Shaping a nanobody against a DUF2019 domain-containing protein

A tryptophan, the only one in the target's sequence, sits among the helices that form this binding site, with both hydrophobic and acidic side chains for company. The target is a DUF2019 domain-containing protein from Bacillota, possibly just one domain of it, and the binder is a 126-residue nanobody. All structures and binding outcomes here are computational predictions, computed rather than measured.

Target sequence: MNKDMIELIEEFIENAIIHGKATYDGDYKRGNKAGDKLFEICQMMKENIGLAQNMLDILLCNDEPNVKIWACSIALDMGYKVIEVEKMLRKLSEMPEIGILGFDAKMILETMDKL

Starting nanobody: DVQLVESGGGLVQAGGSLRVSCAASGRTESLNAMGWFRQAPGKEREFVAAIIWSDGSTYYADSVKGRFTISRDSAKNTVYLQMNSLKPEDTAVYYCAALRTFRLGGFTILTPALYWGQGTQVTVSS

Predicted structure:
């Protein structure tokens, strides 16, 4: 299954980068197409926990902010690597150069802090 | 394929009120929450308000608390943003967004917006 997993990881990364740039640019049509792909991949991950954890181990190490943010949200949803993911989100929320993506990280953290 | 269509933007004088609407259509099973963001010229897009479909919980940016109210009509898959006591600083393109959510420890966690609308212009004159 490495071939199918590698393709899913590549598609996730590509679409998360497109989605993040489209949010910046206001290009909602392009962003929403990428969102559809991300949603489909997220649903496949929810249906197969082993696949999801293997993918997340790779995706959480990606340097692109929107890839990390999406991967962090999925990991939190699954209860996977929660402490590590919280640290990543705090780092991202403190990076002014990523703009609105840093705000997405703050929104997740603010909701978590009420726990 | 989810589509979000904003309406109700326009020109209004400072101190006035305006209501914007966002209708969602298509595959809406991913609509756990909806919200509003805005972007002023030359500035970053910023969060305004969000509402959770299941329990009606609301979230507001500090800059709009007490002035703006988000509400929903679940039968129409529509959210509204009632904007009162408008200031020139509220001038922006207002974007509707569909957000993912999940439950942790009895709380609903908001995640990055999945889908965006085209935006509707709100202009507040002095």
């Amino acid at each position: 299954m490495n071939k199918d997993m590698i393709e899913l990881i590549e598609e996730f990364i590509e679409n998360a980068i497109i989605h993040g740039k489209a949010t910046y640019d206001g290009d909602y049509k392009r962003g929403n197409k990428a969102g559809d792909k991300l949603f489909e991949i997220c649903q496949m991950m929810k249906e197969n926990i082993g696949l999801a954890q293997n993918m997340l181990d790779i995706l959480l190490c990606n340097d692109e902010p929107n890839v990390k943010i999406w991967a962090c949200s999925i990991a939190l949803d699954m209860g996977y690597k929660v402490i590590e993911v919280e640290k990543m989100l705090r780092k991202l929320s403190e990076m002014p150069e990523i703009g609105i993506l840093g705000f997405d990280a703050k929104m997740i953290l603010e909701t978590m802090d009420k726990l | 394929d989810v589509q979000l269509v904003e309406s109700g933007g326009g020109l209004v004088q400072a101190g006035g009120s305006l209501r914007v609407s966002c209708a969602a259509s298509g595959r809406t099973e991913s609509l756990n929450a909806m919200g509003w963001f805005r972007q002023a010229p030359g500035k970053e897009r910023e969060f305004v308000a969000a509402i959770i479909w299941s329990d009606g919980s609301t979230y507001y940016a500090d800059s709009v608390k007490g002035r703006f109210t988000i509400s929903r009509d679940s039968a129409k898959n529509t959210v509204y943003l009632q904007m009162n006591s408008l200031k020139p600083e509220d001038t922006a393109v207002y974007y509707c967004a569909a957000l993912r959510t999940f439950r942790l420890g009895g709380f609903t966690i908001l995640t990055p917006a999945l889908y965006w609308g085209q935006g509707t212009q709100v202009t507040v004159s002095s």

Numbering runs sequentially along each chain and follows no antibody scheme. That tryptophan is target W70, and the nanobody meets it with CDR3 residues R100 and L114. CDR3 supplies most of the starting interface, while framework residues F37, R45 and F47 cover a patch made of target I100, F103 and M107. Every substitution is in the nanobody, and each variant is compared with the working design, initially the starting sequence.

L104S with A113L, both in CDR3, is expected to reduce affinity. Originally L104 rests against target L115, and the backbone of A113 hydrogen bonds to target H19. The variant cannot be placed reliably on the target. Serine gives up hydrophobic surface and leucine may crowd the hydrogen bond, but their effects cannot be separated.

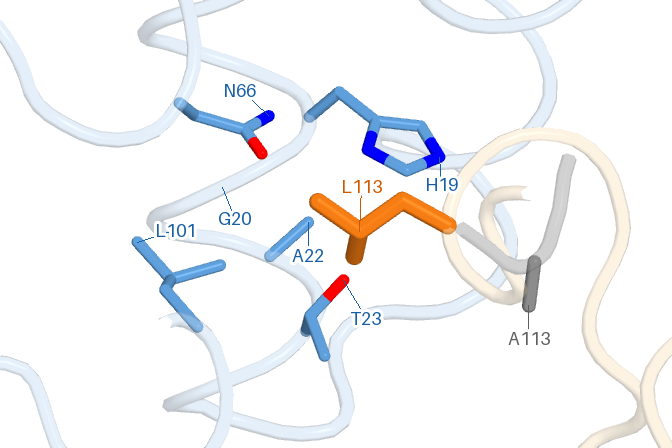
A113L overlaid on the earlier design's pose near target H19, A22 and T23, with the old side chain gray, the new one orange and target residues blue. Dashes in these pictures mark polar contacts in a single prediction; some don't hold up in repeat predictions, and the text doesn't count them.

A113T alone is also expected to reduce affinity, and its binding mode is uncertain. Since the bond to target H19 uses the backbone, alanine's virtue is probably its small size, which lets the main chain approach closely.

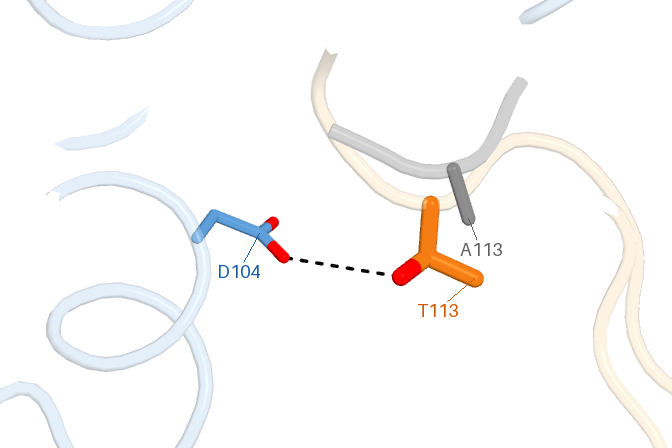
A113T, shown with target D104.

F107Y, in CDR3, is expected to leave affinity about the same. Phenylalanine lies against target K114 and L115, and tyrosine keeps that arrangement while adding a hydrogen bond to the K114 backbone. At the very end of the target chain, such a bond may do little more than replace one with water. The working design keeps F107.

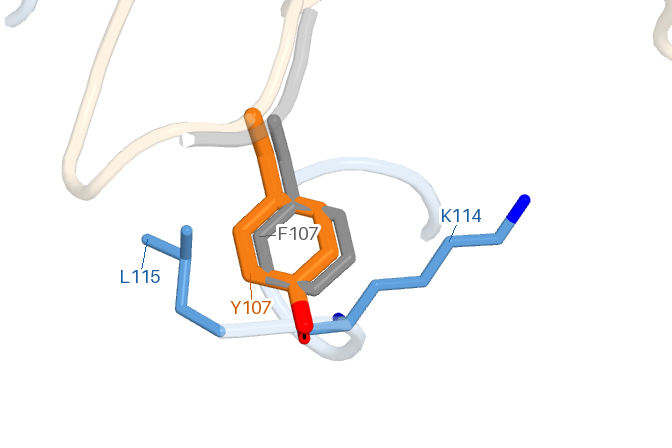
F107Y beside target K114 and L115.

With T108Q in CDR3, the expectation is reduced affinity. Threonine only grazes target T111, and glutamine grazes both T111 and M107, while the nanobody's own T111 loses contact with target S73. Such faint contacts explain little, though the substitution may disturb the loop's shape.

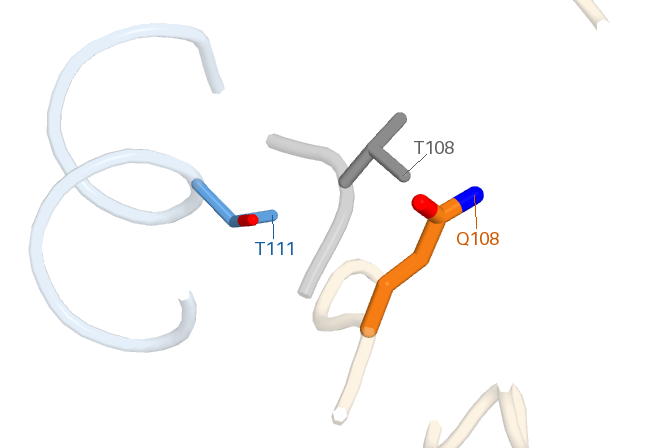
T108Q near target T111, with the old binder overlaid on the new pose.

I109Q is expected to reduce affinity sharply. This CDR3 isoleucine nestles against target I108, T111 and M112, and with glutamine the model finds no dependable placement. A polar amide is probably a poor partner for that largely nonpolar helix face.

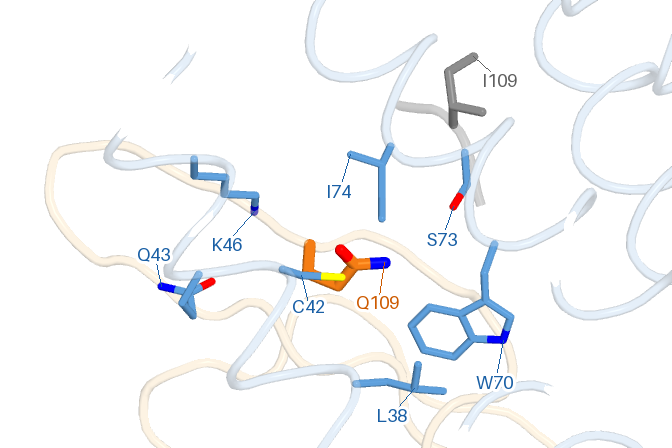
I109Q overlaid on the earlier design's pose, with target residues including C42, W70, S73 and I74.

For F102M, also in CDR3, no real change in affinity is expected. The ring lies against target L76 and D77, whereas methionine touches S73 and D77. A flexible nonpolar chain seems able to stand in for the aromatic one, but with no gain it is not adopted.

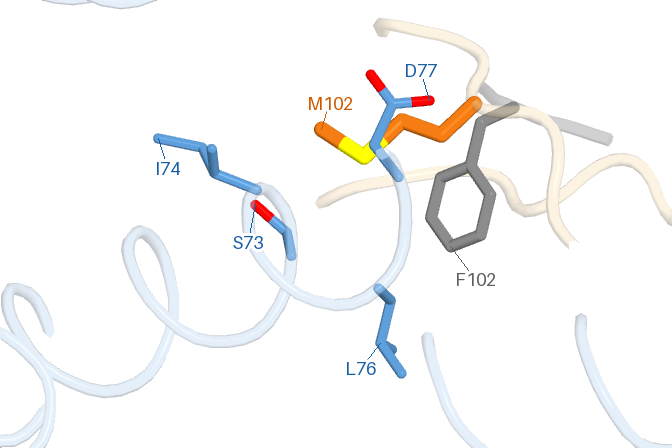
F102M among target S73, I74, L76 and D77.

Combining F102G with L114D in CDR3 is expected to reduce affinity. Glycine removes the ring that meets target L76 and D77. Aspartate puts a charge where leucine sits against target G35, F39 and W70, with its backbone bonded to H19. The variant's position on the target is unresolved, and either substitution could be responsible.

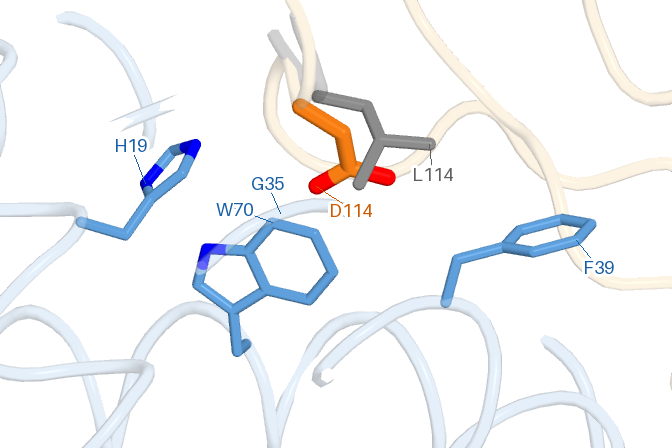
L114D overlaid on the earlier design's pose, with target H19, G35, F39 and W70.

The CDR3 pair P112Y and Y115H is expected to reduce affinity as well. Proline contacts target I69, D104 and I108, while Y115 lies along target N32 and D36 and hydrogen bonds to D36. The shorter histidine might not reach that aspartate, but without a trustworthy model of the complex neither substitution can be judged alone.

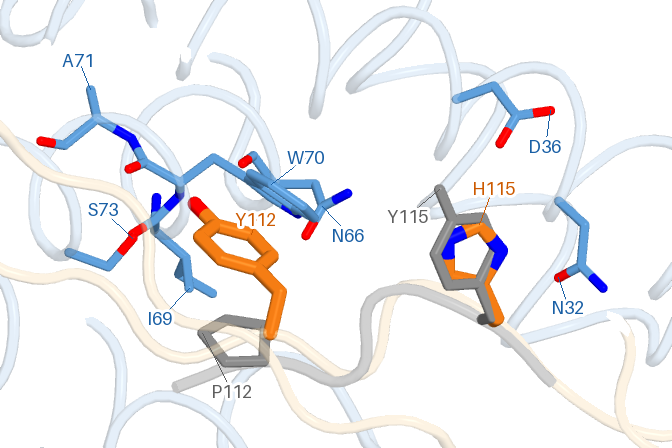
P112Y and Y115H overlaid on the earlier design's pose, with target residues including N32, D36, I69 and W70.

Y59H, in CDR2, leaves expected affinity essentially unchanged. Tyrosine just brushes target K114, and histidine brushes K114 and T111. Neither ring is much engaged, which fits the neutral result, and Y59 stays.

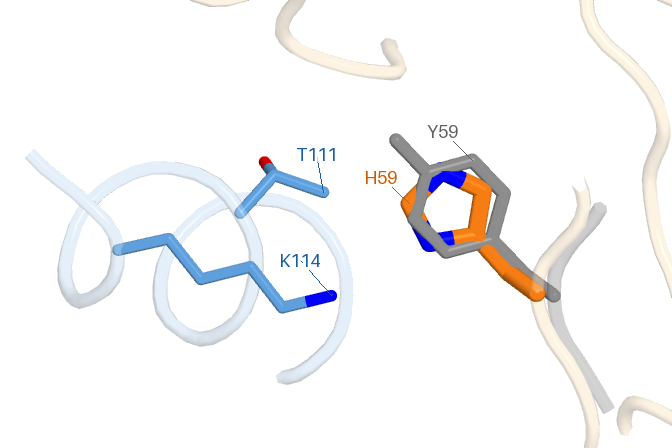
Y59H near target T111 and K114.

On its own, F102G is expected to reduce affinity. The side chain that meets target L76 and D77 is gone, and no convincing binding mode emerges. Lost packing and a floppier loop are both plausible causes.

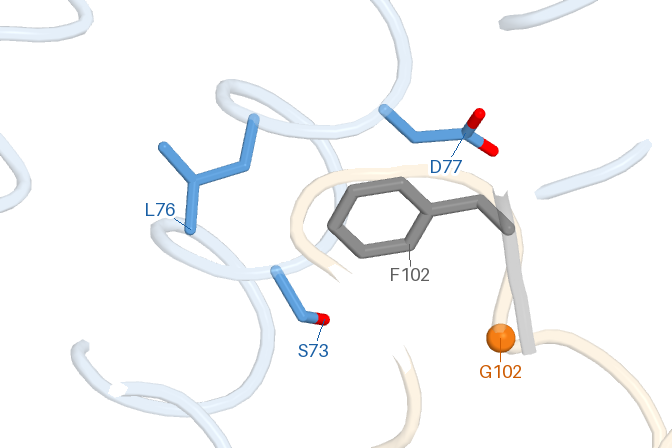
F102G overlaid on the earlier design's pose, with target S73, L76 and D77.

Reduced affinity is also expected from T111I in CDR3. The nanobody's threonine sits against target S73, and the isoleucine variant cannot be positioned with confidence. Both side chains are beta-branched, so the added bulk or the missing hydroxyl is the likelier problem.

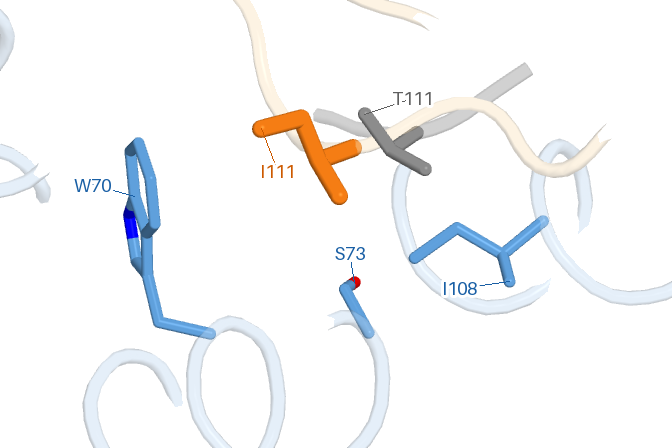
T111I with target W70, S73 and I108.

F102S is expected to reduce affinity by a large margin. A small polar group replaces the ring against target L76 and D77, and the docking becomes unreliable. Given that methionine is tolerated, the position seems to need nonpolar surface, although the contacts do not say why serine fares worse than glycine.

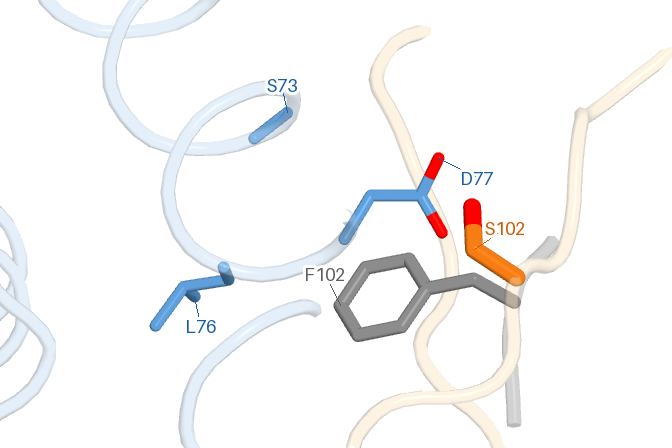
F102S near target S73, L76 and D77.

Together, F102G and I109G are expected to reduce affinity severely. They strip away the side chains facing target L76 and D77 and target I108, T111 and M112, leaving no well-defined complex. The drop exceeds that of F102G alone, which supports a real role for I109. The working design is still the starting sequence.

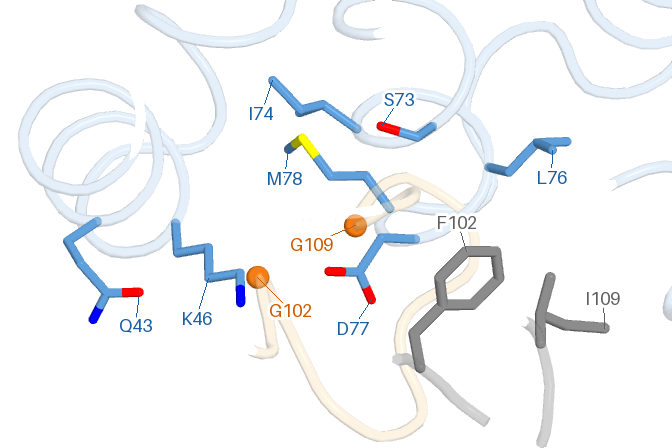
I109G and F102G overlaid on the earlier design's pose, with target residues including S73, I74, L76 and D77.

P112F is expected to enhance affinity greatly. Proline touches target I69, D104 and I108, whereas phenylalanine keeps I69 and D104 and reaches W70 and S73. The nanobody's neighbouring T111 moves from target S73 to I108. The ring probably fills space beside the tryptophan that proline leaves empty. This suggests that aromatic bulk is not what hurts the P112Y and Y115H pair, leaving the hydroxyl or the histidine as suspects. P112F enters the working design.

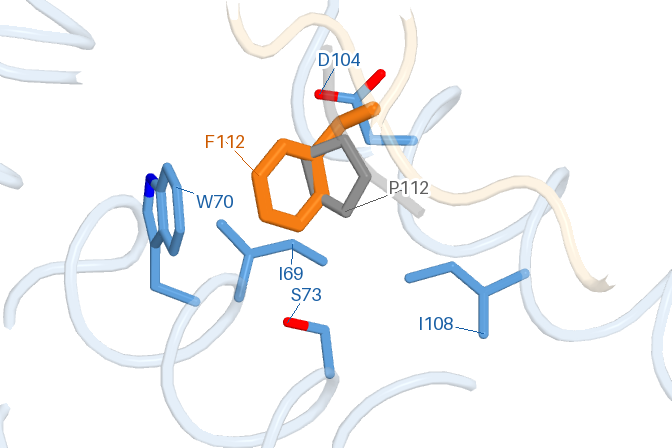
P112F among target I69, W70, S73, D104 and I108.

With F112 in place, F102G is expected to reduce affinity steeply. The contacts with target L76 and D77 disappear, and glycine makes no lasting replacement. Framework Q118 gains a hydrogen bond to target Y28, but neither that nor F112 appears to make up for the missing side chain.

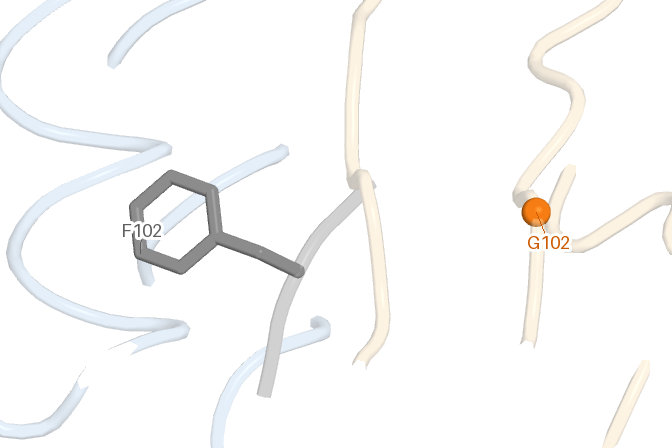
F102G with the old binder overlaid on the new pose, and no target residue near enough to draw.

L99I together with F102V, both in CDR3, is expected to enhance affinity. Neither leucine nor isoleucine at 99 engages the target consistently. Valine trades the ring's contact with target L76 for S73 and keeps D77. Nearby, the R103 backbone gains a hydrogen bond to target D77 and L104 reaches target V82, while I109 loses touch with target T111. A compact side chain may let the loop settle closer, but I99 could also be shaping it from within, so the credit belongs to the pair. Both are carried forward.

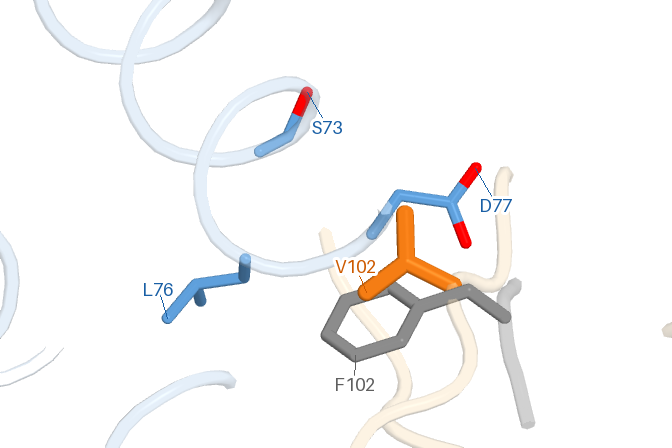
F102V beside target S73, L76 and D77.

A large reduction in affinity is expected for L114E. Leucine lies against target G35 and W70 with its backbone bonded to H19, and glutamate holds none of these. The nanobody shifts on the target, separating Y59 from target T111, R100 from target W70 and V102 from target S73. As may be true of aspartate here, a carboxylate probably resists burial against the tryptophan, especially with target D36 nearby.

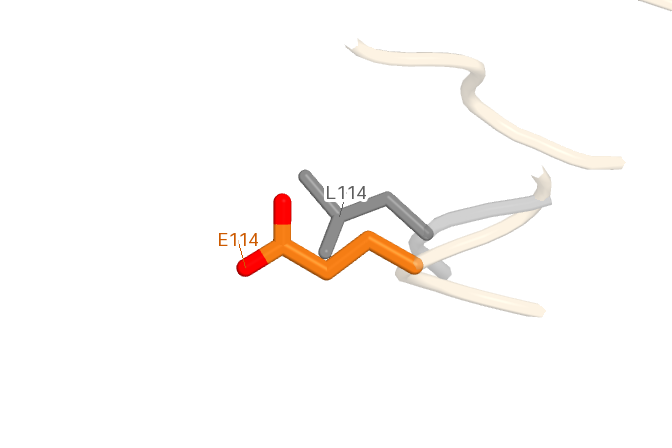
L114E with the old binder overlaid on the new pose, and no target residue near enough to draw.

F107K is expected to enhance affinity. Phenylalanine at this stage rests on target L115, whereas lysine only skims target M112, and L104 also lets go of L115. These contacts do not explain the gain. Lysine may simply suit an exposed position better, or complement the target's overall negative charge. It joins the working design.

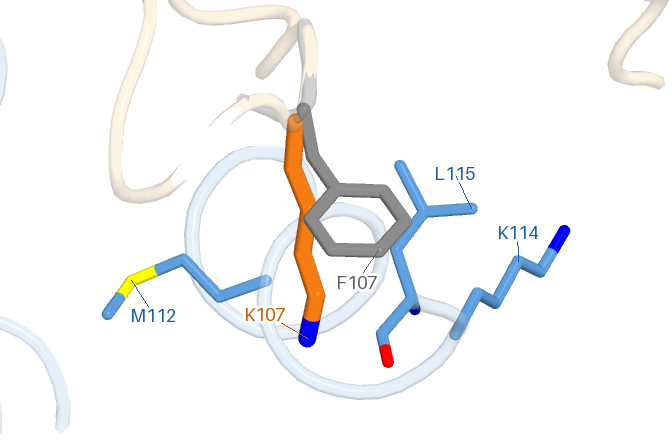
F107K near target M112, K114 and L115.

The best design overall carries L99I, F102V, F107K and P112F. It is expected to bind far more strongly than the starting nanobody, and its interface is modelled with confidence.

Final nanobody: DVQLVESGGGLVQAGGSLRVSCAASGRTESLNAMGWFRQAPGKEREFVAAIIWSDGSTYYADSVKGRFTISRDSAKNTVYLQMNSLKPEDTAVYYCAAIRTVRLGGKTILTFALYWGQGTQVTVSS

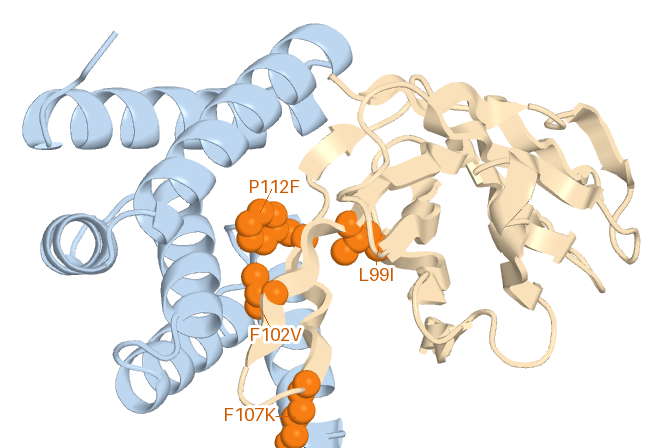
The whole final complex, with the target pale blue, the nanobody pale orange and the side chains that differ from the start as orange spheres.

What the predictions favor is nonpolar CDR3 side chains on and around target W70. Phenylalanine at nanobody position 112, against target I69, W70, S73 and D104, gives the largest expected gain. Leucine suits 114, against target G35 and W70, and isoleucine suits 109, facing target I108 and M112. Position 102 needs a nonpolar side chain near target S73 and D77, but not necessarily a ring, and valine does well alongside I99.

Around that core, the predictions favor a small alanine at 113, whose backbone joins that of L114 in bonding to target H19, and threonine at 108 and 111. The final model also has nanobody R27 in a salt bridge with target D36, Y115 hydrogen bonded to the same aspartate, and framework residues covering target I100, F103 and M107, though none of these is tested in isolation. The rim is more forgiving, with histidine tolerated at 59 and lysine preferred to an aromatic ring at 107. The substitutions to avoid are acidic residues at 114, glutamine or glycine at 109, glycine or serine at 102, and extra bulk at 111 or 113.